Nanobody variants against the sporulation protein SsgA

The surface of SsgA covered by this nanobody is mostly beta strand, with short loops at its margins. It presents leucine, valine and aromatic side chains, interspersed with serines and stretches of accessible backbone.

Target sequence: MESIRTAERELPVRLVLSFAASVSVPMRLHYAAHDPYAVRATFSPLGRQGTVEWVFSREVLAEGMTAHAGHGDIRVWPGVGAARDVLYIALSSPAGSALIEASLQDVRLFLDESQSVVPLGGESRQFDLDTEVAHLLAGG

Starting nanobody sequence: QLQLVESGGGLVQAGGSLRLSCTASGSTTSMGWFRQGPGKEREFVAYIATILGNTLYADSVKGRFTISRDNAKNTLYLQMNSLKSEDTAVYYCAAYFNPLDLSTVWGKGTRVTVSS

A model of the two together, with the target as the first chain:
């Protein structure tokens, strides 16, 4: 019998509005073993009803900790110099775009927690194990 | 290229209301309003994030002005209520179109005059 394991962390992020203006927004990161390639980010804008969800490739998020990663809808890269403790996340959709500044240390802690659930690089083994269990149950 | 088209300015009595509009020609990261009153520097009024919808207001307009967007029309609004003579200014639409380049694109402005 399998246990569902998850990792979850809520952190404040800065949503950049202009060169000189940003606002603080809570972001919740969620990872689950049954969807091992993905991270879900949920934003709860202050003063608005509802939440906004984006799905990230976990690998893109992890690669973005040290270099520019991703393209299209999601891009992630670390800050430099005075911003070396910042992780930048750029979101794009047909409606528009967003630039988010997150604590690099807080995202690192989340990624470490997610690796306790399923190690990076071990995602395909989740499906291999499920296939093996299905064969054992079917007698095949 | 990237363009902002403003409308809605005019003459209004103190205590009255106006709604400003601004249509952007392309996708934006955020949009907002600035204003410049007689003999004053241009000042921030309000911003709204395009896809997350978060807003930011200058203290002088909180509770009286409401910024909003219609994403289908790519149009920004500023509902101005309880207008005061101090709100007399040219109001400028502003936008940031590229999350990696936060240079401001400005509209040409629309004049609001609040009479006593």
């Amino acid at each position: 019998m399998e246990s569902i394991r998850t990792a979850e962390r809520e952190l404040p992020v800065r949503l950049v509005l202009s060169f000189a203006a940003s606002v603080s927004v809570p972001m919740r990161l969620h990872y689950a073993a049954h969807d091992p390639y993905a991270v879900r980010a949920t934003f709860s804008p202050l003063g608005r009803q509802g939440t906004v969800e984006w799905v990230f490739s976990r690998e893109v998020l992890a690669e973005g900790m040290t270099a520019h990663a991703g393209h299209g809808d999601i891009r992630v890269w670390p800050g430099v110099g005075a911003a070396r403790d910042v992780l930048y996340i750029a979101l794009s959709s047909p409606a528009g775009s967003a630039l988010i500044e997150a604590s690099l240390q807080d995202v690192r802690l989340f990624l470490d927690e997610s690796q306790s659930v399923v190690p990076l690089g071990g995602e395909s083994r989740q499906f291999d194990l499920d296939t093996e269990v299905a064969h054992l149950l079917a007698g095949g | 290229q990237l363009q902002l088209v403003e409308s809605g300015g005019g003459l209004v009595q103190a205590g009255g209301s106006l709604r400003l509009s601004c249509t952007a020609s392309g996708s934006t990261t955020s949009m907002g309003w600035f204003r410049q009153g007689p003999g004053k520097e241009r000042e921030f009024v309000a911003y709204i994030a395009t896809i997350l919808g978060n807003t930011l207001y200058a203290d002088s307009v909180k509770g009286r002005f409401t910024i909003s967007r219609d994403n289908a029309k790519n149009t920004l609004y500023l509902q101005m209520n309880s207008l005061k003579s101090e709100d007399t200014a040219v109001y400028y639409c502003a936008a940031y179109f590229n999350p990696l380049d936060l240079s401001t694109v400005w509209g040409k402005g629309t004049r609001v005059t609040v009479s006593s």

All structures here, and all judgments of whether binding rises, falls or holds, are computed rather than measured. Numbering is sequential along each chain and follows no antibody scheme. Residues of SsgA are marked as the target's, and all others belong to the nanobody.

The first design makes the framework substitution Y47N, replacing a tyrosine that lies against target L17, S18 and A21. The calculation favors it, and it becomes the working design. Of those contacts, the asparagine keeps only target L17, and L102 also draws away from target V16. The contacts do not explain the gain, though a smaller residue may let the framework settle more comfortably.

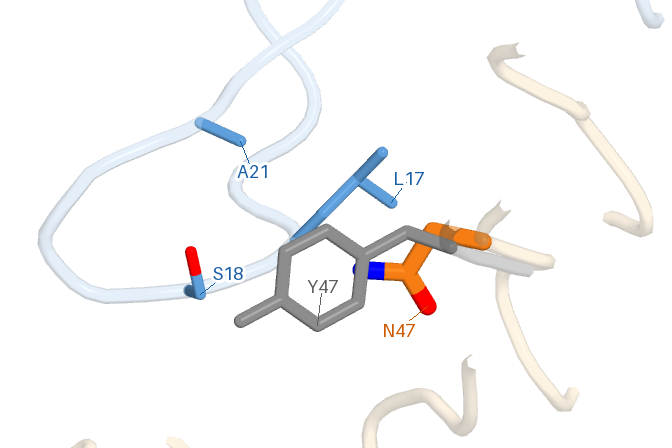
Y47N beside target L17, S18 and A21, with the old side chain in gray, the new one in orange and target residues in blue. Only one of the repeated predictions is pictured each time, with dashes for its possible hydrogen bonds; the discussion ignores those that don't recur across predictions.

L52F and N54S are introduced together. L52 sits among target L15, F43 and V52, while N54 touches target L15 and P45. The pair is strongly favored by the calculation, and both are carried forward. F52 keeps the leucine's partners, reaches target I100 and forms a backbone hydrogen bond to target R48. S54 only grazes the surface, and I51 loses target A95 and A98. Fuller occupation of a hydrophobic patch is a plausible reason, but neither substitution is tested alone.

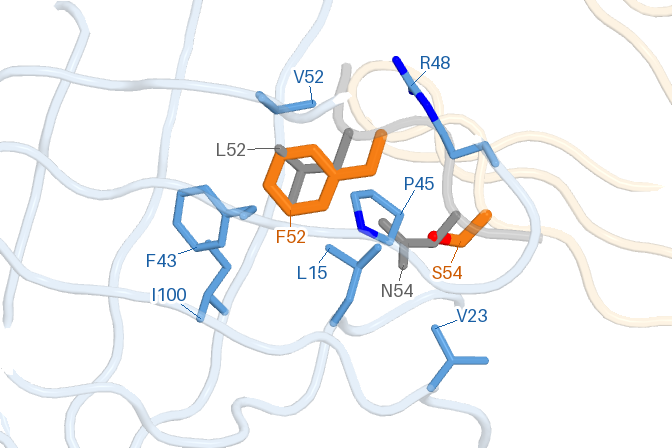
L52F and N54S among target L15, V23, F43, P45, R48, V52 and I100.

L102H replaces a leucine in marginal contact with target V16 and L99. This design is disfavored. The histidine meets target F19, and P99 gains contacts from target V16 to F19, but Y96 loses its hydrogen bond to the target F19 backbone and T29 its packing against target S97 and A98. The binder appears to shift, giving up more than it gains.

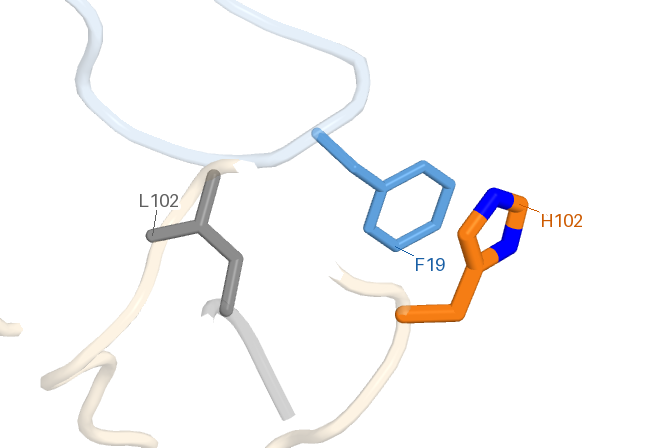
L102H near target F19, with the old binder laid onto the new pose.

T29Q alters a threonine that hydrogen bonds to target S97 and rests against target S97 and A98. The calculation disfavors the change. Glutamine still touches target S97 but bonds to the backbone of target V16 instead. It probably gives up the threonine's close fit without adding nonpolar contact in return.

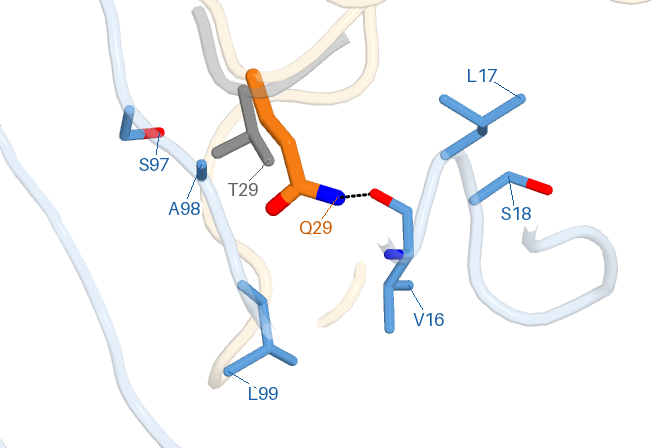
T29Q between target V16 to S18 and S97 to L99.

Y96T removes a ring that lies on target L17 and S18 and whose hydroxyl bonds to the target F19 backbone. Predicted binding is about unchanged, and the working design keeps tyrosine. Threonine stays against target S18 and bonds to the target L17 backbone, while L102 picks up target F19. One backbone hydrogen bond seems able to stand in for the other.

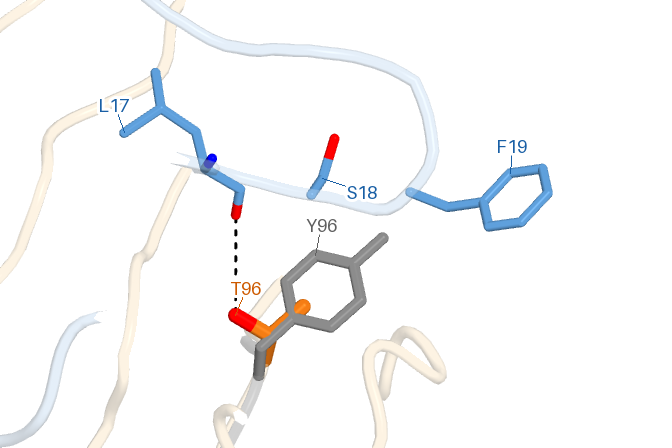
Y96T beside target L17, S18 and F19.

Another design combines T29F with I51L. T29 contacts target S97 and A98, and I51 touches target W54, G96 and S97. The calculation has no clear preference, so the pair is not adopted. F29 trades the hydrogen bond for contact with target V16, and L51 adds target A95 and A98. These gains may be offset elsewhere, as Y96 loses its backbone bond and P99 leaves target S97.

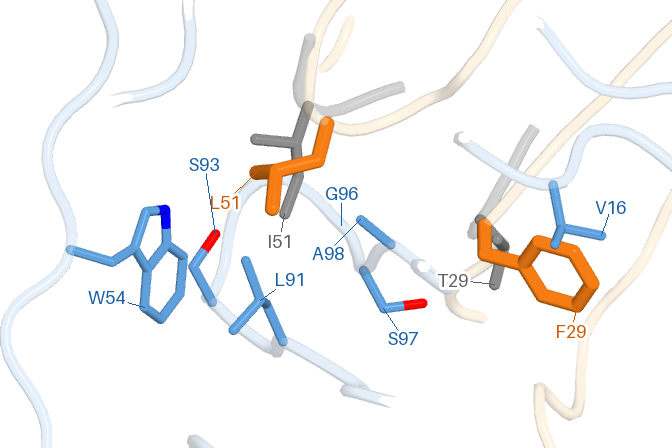
T29F and I51L with target V16, W54, L91, S93 and G96 to A98.

S30K and L56F change two residues that touch target L17, with S30 also hydrogen bonding to its backbone. The design is strongly disfavored. No reliable bound arrangement emerges, so there are no new contacts to interpret. Lysine may be too long for the serine's place against the strand, although the phenylalanine could also be responsible.

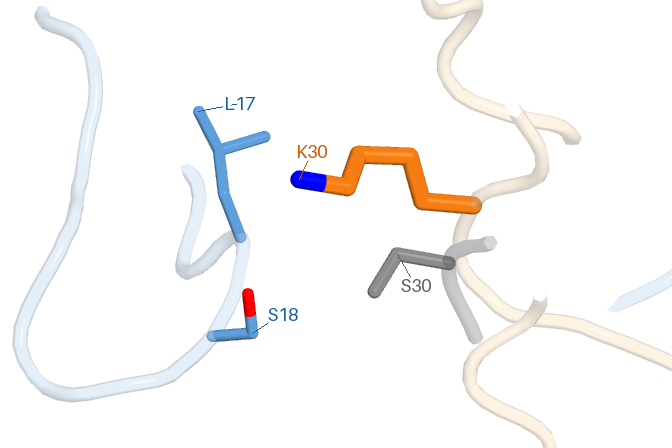
S30K beside target L17 and S18.

G53M is paired with L100E. The glycine only brushes target R48, whereas the leucine leans on target R75 and W77. The calculation disfavors this combination, even though M53 gains packing and a backbone hydrogen bond with target R48, and E100 forms a salt bridge with target R75 while still touching target W77. Partly burying a charge, or losing glycine's flexibility, may cost more than these contacts return.

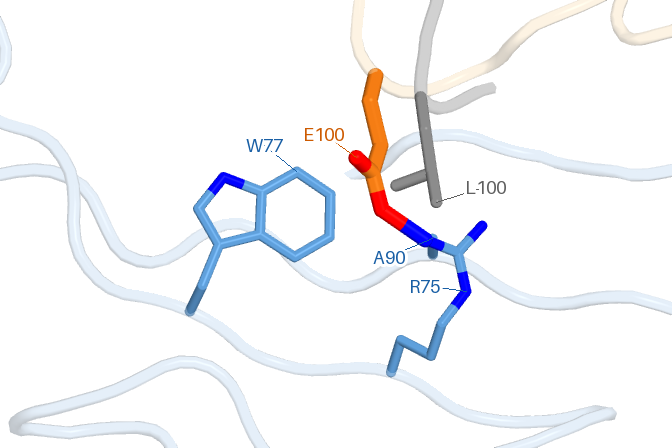
L100E with target R75, W77 and A90.

T29E and L56H replace the threonine bonded to target S97 and the leucine resting on target L17. Together they are heavily disfavored, and the binder cannot be placed with confidence. A new charge beside the strands and a polar ring at a nonpolar contact are both possible causes.

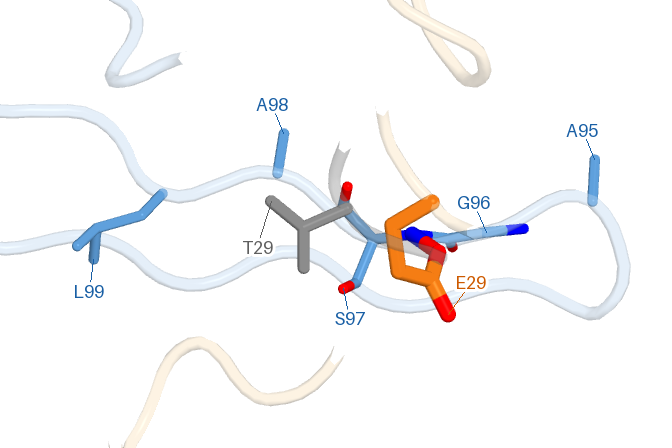
T29E alongside target A95 to L99.

A49F and S54R enlarge two small residues. A49 touches target L15, and S54 skims target L15, L17, V23, V25 and P45. The calculation strongly disfavors the result and yields no dependable complex. Crowding around target L15 is a reasonable inference, as is a poor match between arginine and these nonpolar neighbors.

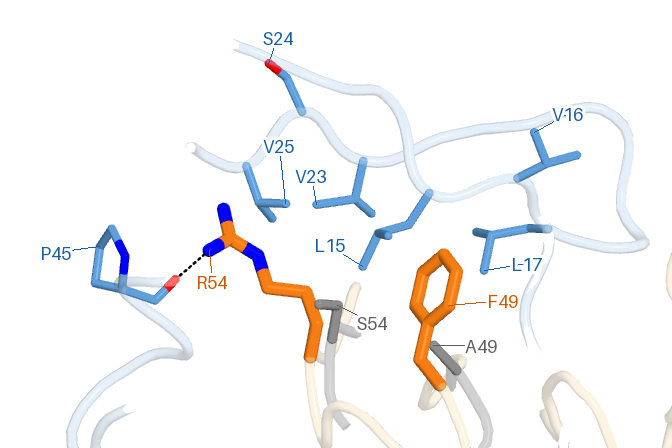
A49F and S54R near target L15 to L17, V23 to V25 and P45.

S27Q lengthens a serine that hydrogen bonds to the backbone of target G96. It is disfavored by the calculation. Glutamine touches the same glycine without making the bond, which suggests that the short hydroxyl group is better placed to reach it.

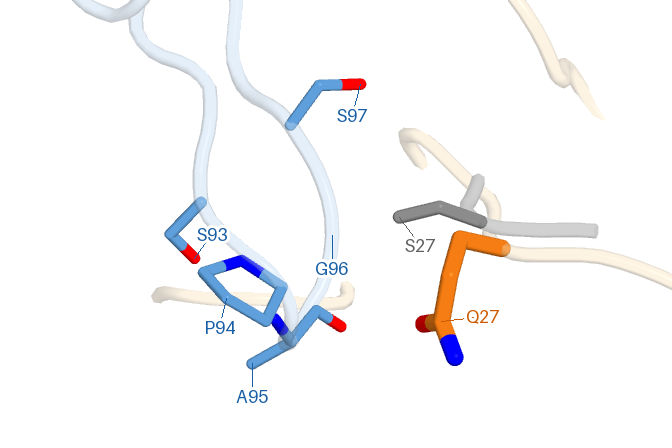
S27Q beside target S93 to S97.

T29F is then made alone, removing the threonine's hydrogen bond to target S97 and its fit against target A98. The design comes out level with the working design and is not kept. The ring lies on target V16, L17 and S97, and L102 gains target F19, while the Y96 backbone bond and the contact of P99 with target S97 disappear again. Added nonpolar packing apparently balances the losses.

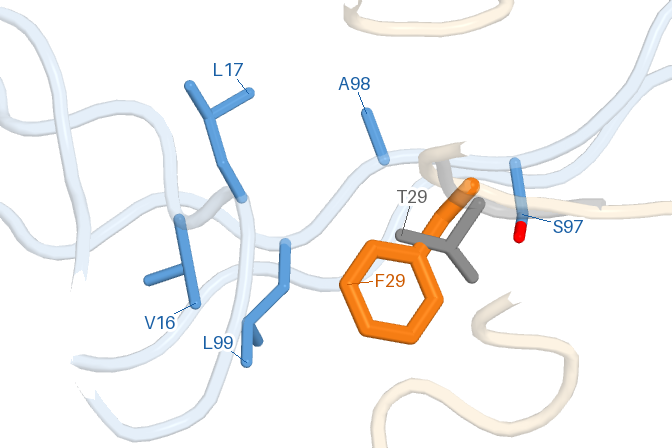
T29F with target V16, L17 and S97 to L99.

I51L, also alone, reshapes the side chain that meets target W54, G96 and S97. This substitution is favored and joins the working design. Leucine retains those partners and adds target A98, and N47 gains a hydrogen bond to target S18. Moving the branch point outward probably improves the fit, a benefit that does not show when F29 is also present.

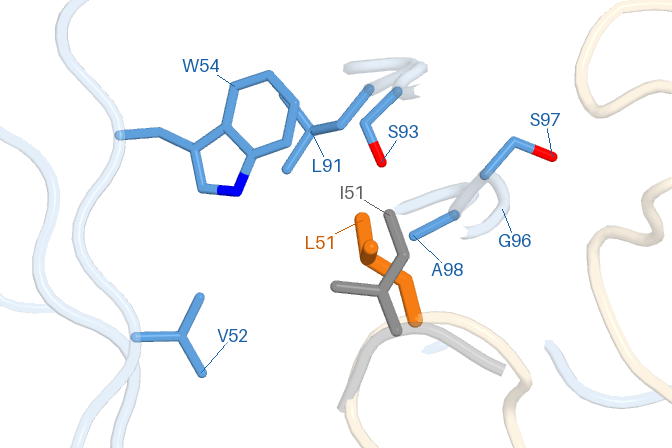
I51L among target V52, W54, L91, S93 and G96 to A98.

T55K comes with Y96S. T55 scarcely reaches target V23, while Y96 covers target L17 and S18 and bonds to the target F19 backbone. The calculation disfavors the pair by a wide margin. K55 finds no stable partner, and S96 only grazes target S18. L51 gains target A95, but F34 and F44 lose target A20 and A21, and N47 loses its hydrogen bond. Serine may be too small to hold the strand as threonine does, though the lysine's share is unknown.

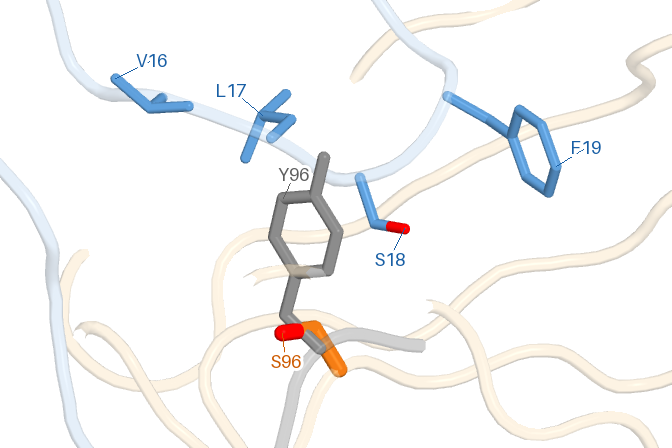
Y96S beside target V16 to F19.

Y96G removes that same tyrosine side chain from target L17, S18 and F19, with no other change. It is strongly disfavored. Glycine makes no lasting contact, F34 and F44 again lose target A20 and A21, and T29 loses its bond to target S97, while T104 gains target F19. A side chain that grips the strand here seems to steady the wider interface, and glycine may also loosen the loop that follows.

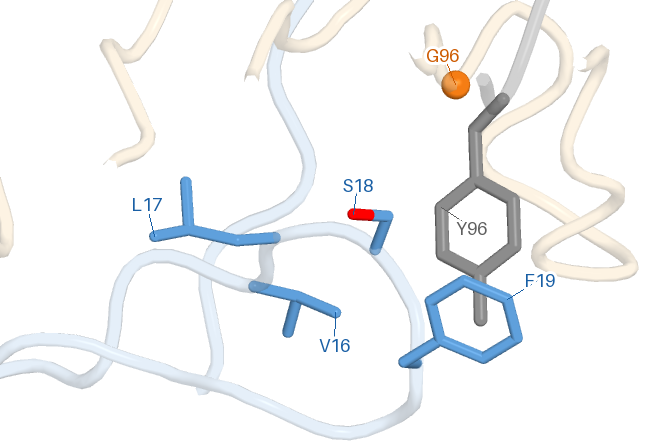
Y96G beside target V16 to F19.

T50L replaces a threonine that lies just within reach of target A95 and G96. The calculation strongly disfavors it and finds no convincing bound position. Such faint contacts do not account for the drop; the threonine may instead support the shape of the loop carrying L51 and F52.

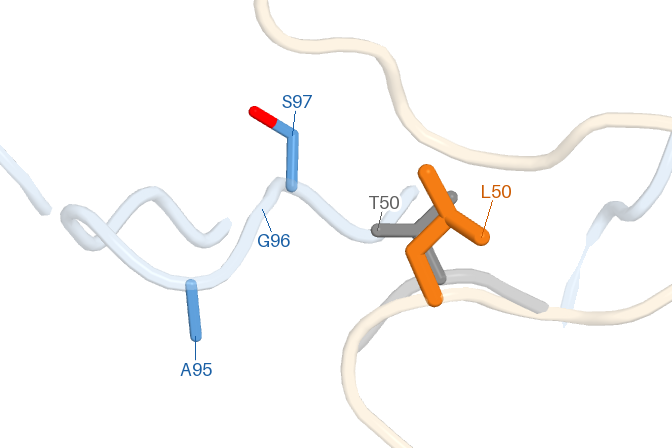
T50L near target A95, G96 and S97.

The best design overall carries Y47N, I51L, L52F and N54S. It is strongly favored over the start, and its interface is predicted with confidence.

Final nanobody sequence: QLQLVESGGGLVQAGGSLRLSCTASGSTTSMGWFRQGPGKEREFVANIATLFGSTLYADSVKGRFTISRDNAKNTLYLQMNSLKSEDTAVYYCAAYFNPLDLSTVWGKGTRVTVSS

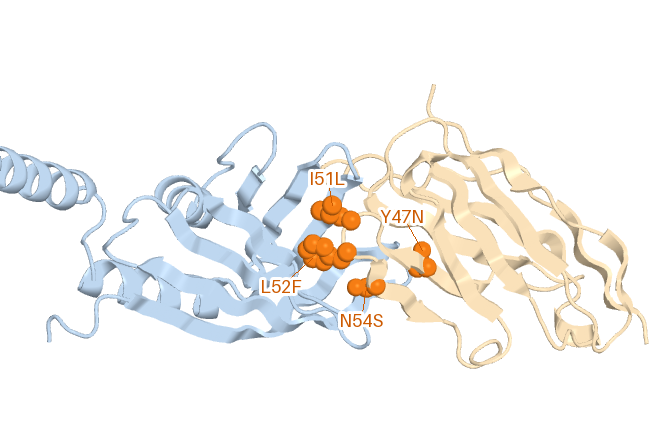
The whole final complex, with SsgA in pale blue, the nanobody in pale orange and the side chains from Y47N, I51L, L52F and N54S as orange spheres.

The predictions favor a binder that combines hydrophobic packing with hydrogen bonds along the target's strands. Leucine at 51 lies on target W54 and G96 to A98. Phenylalanine at 52, favored together with serine at 54, fills the patch formed by target L15, F43, V52 and I100. The short polar residues S27, T29 and S30 bond to target G96, S97 and L17 respectively, and the T28 backbone pairs with that of target S97. Position 96 needs a side chain that both packs and bonds to the backbone around target L17 to F19, as tyrosine and threonine do. Asparagine is preferred to tyrosine at 47, and phenylalanine is tolerated at 29 without benefit.

The predictions argue against glutamine at 27 or 29, leucine at 50, glycine at 96 and histidine at 102. On the weaker evidence of paired substitutions, they also favor keeping 30, 49, 53 and 54 small and retaining leucine at 56 and 100, even where a charged replacement at 100 offers a salt bridge.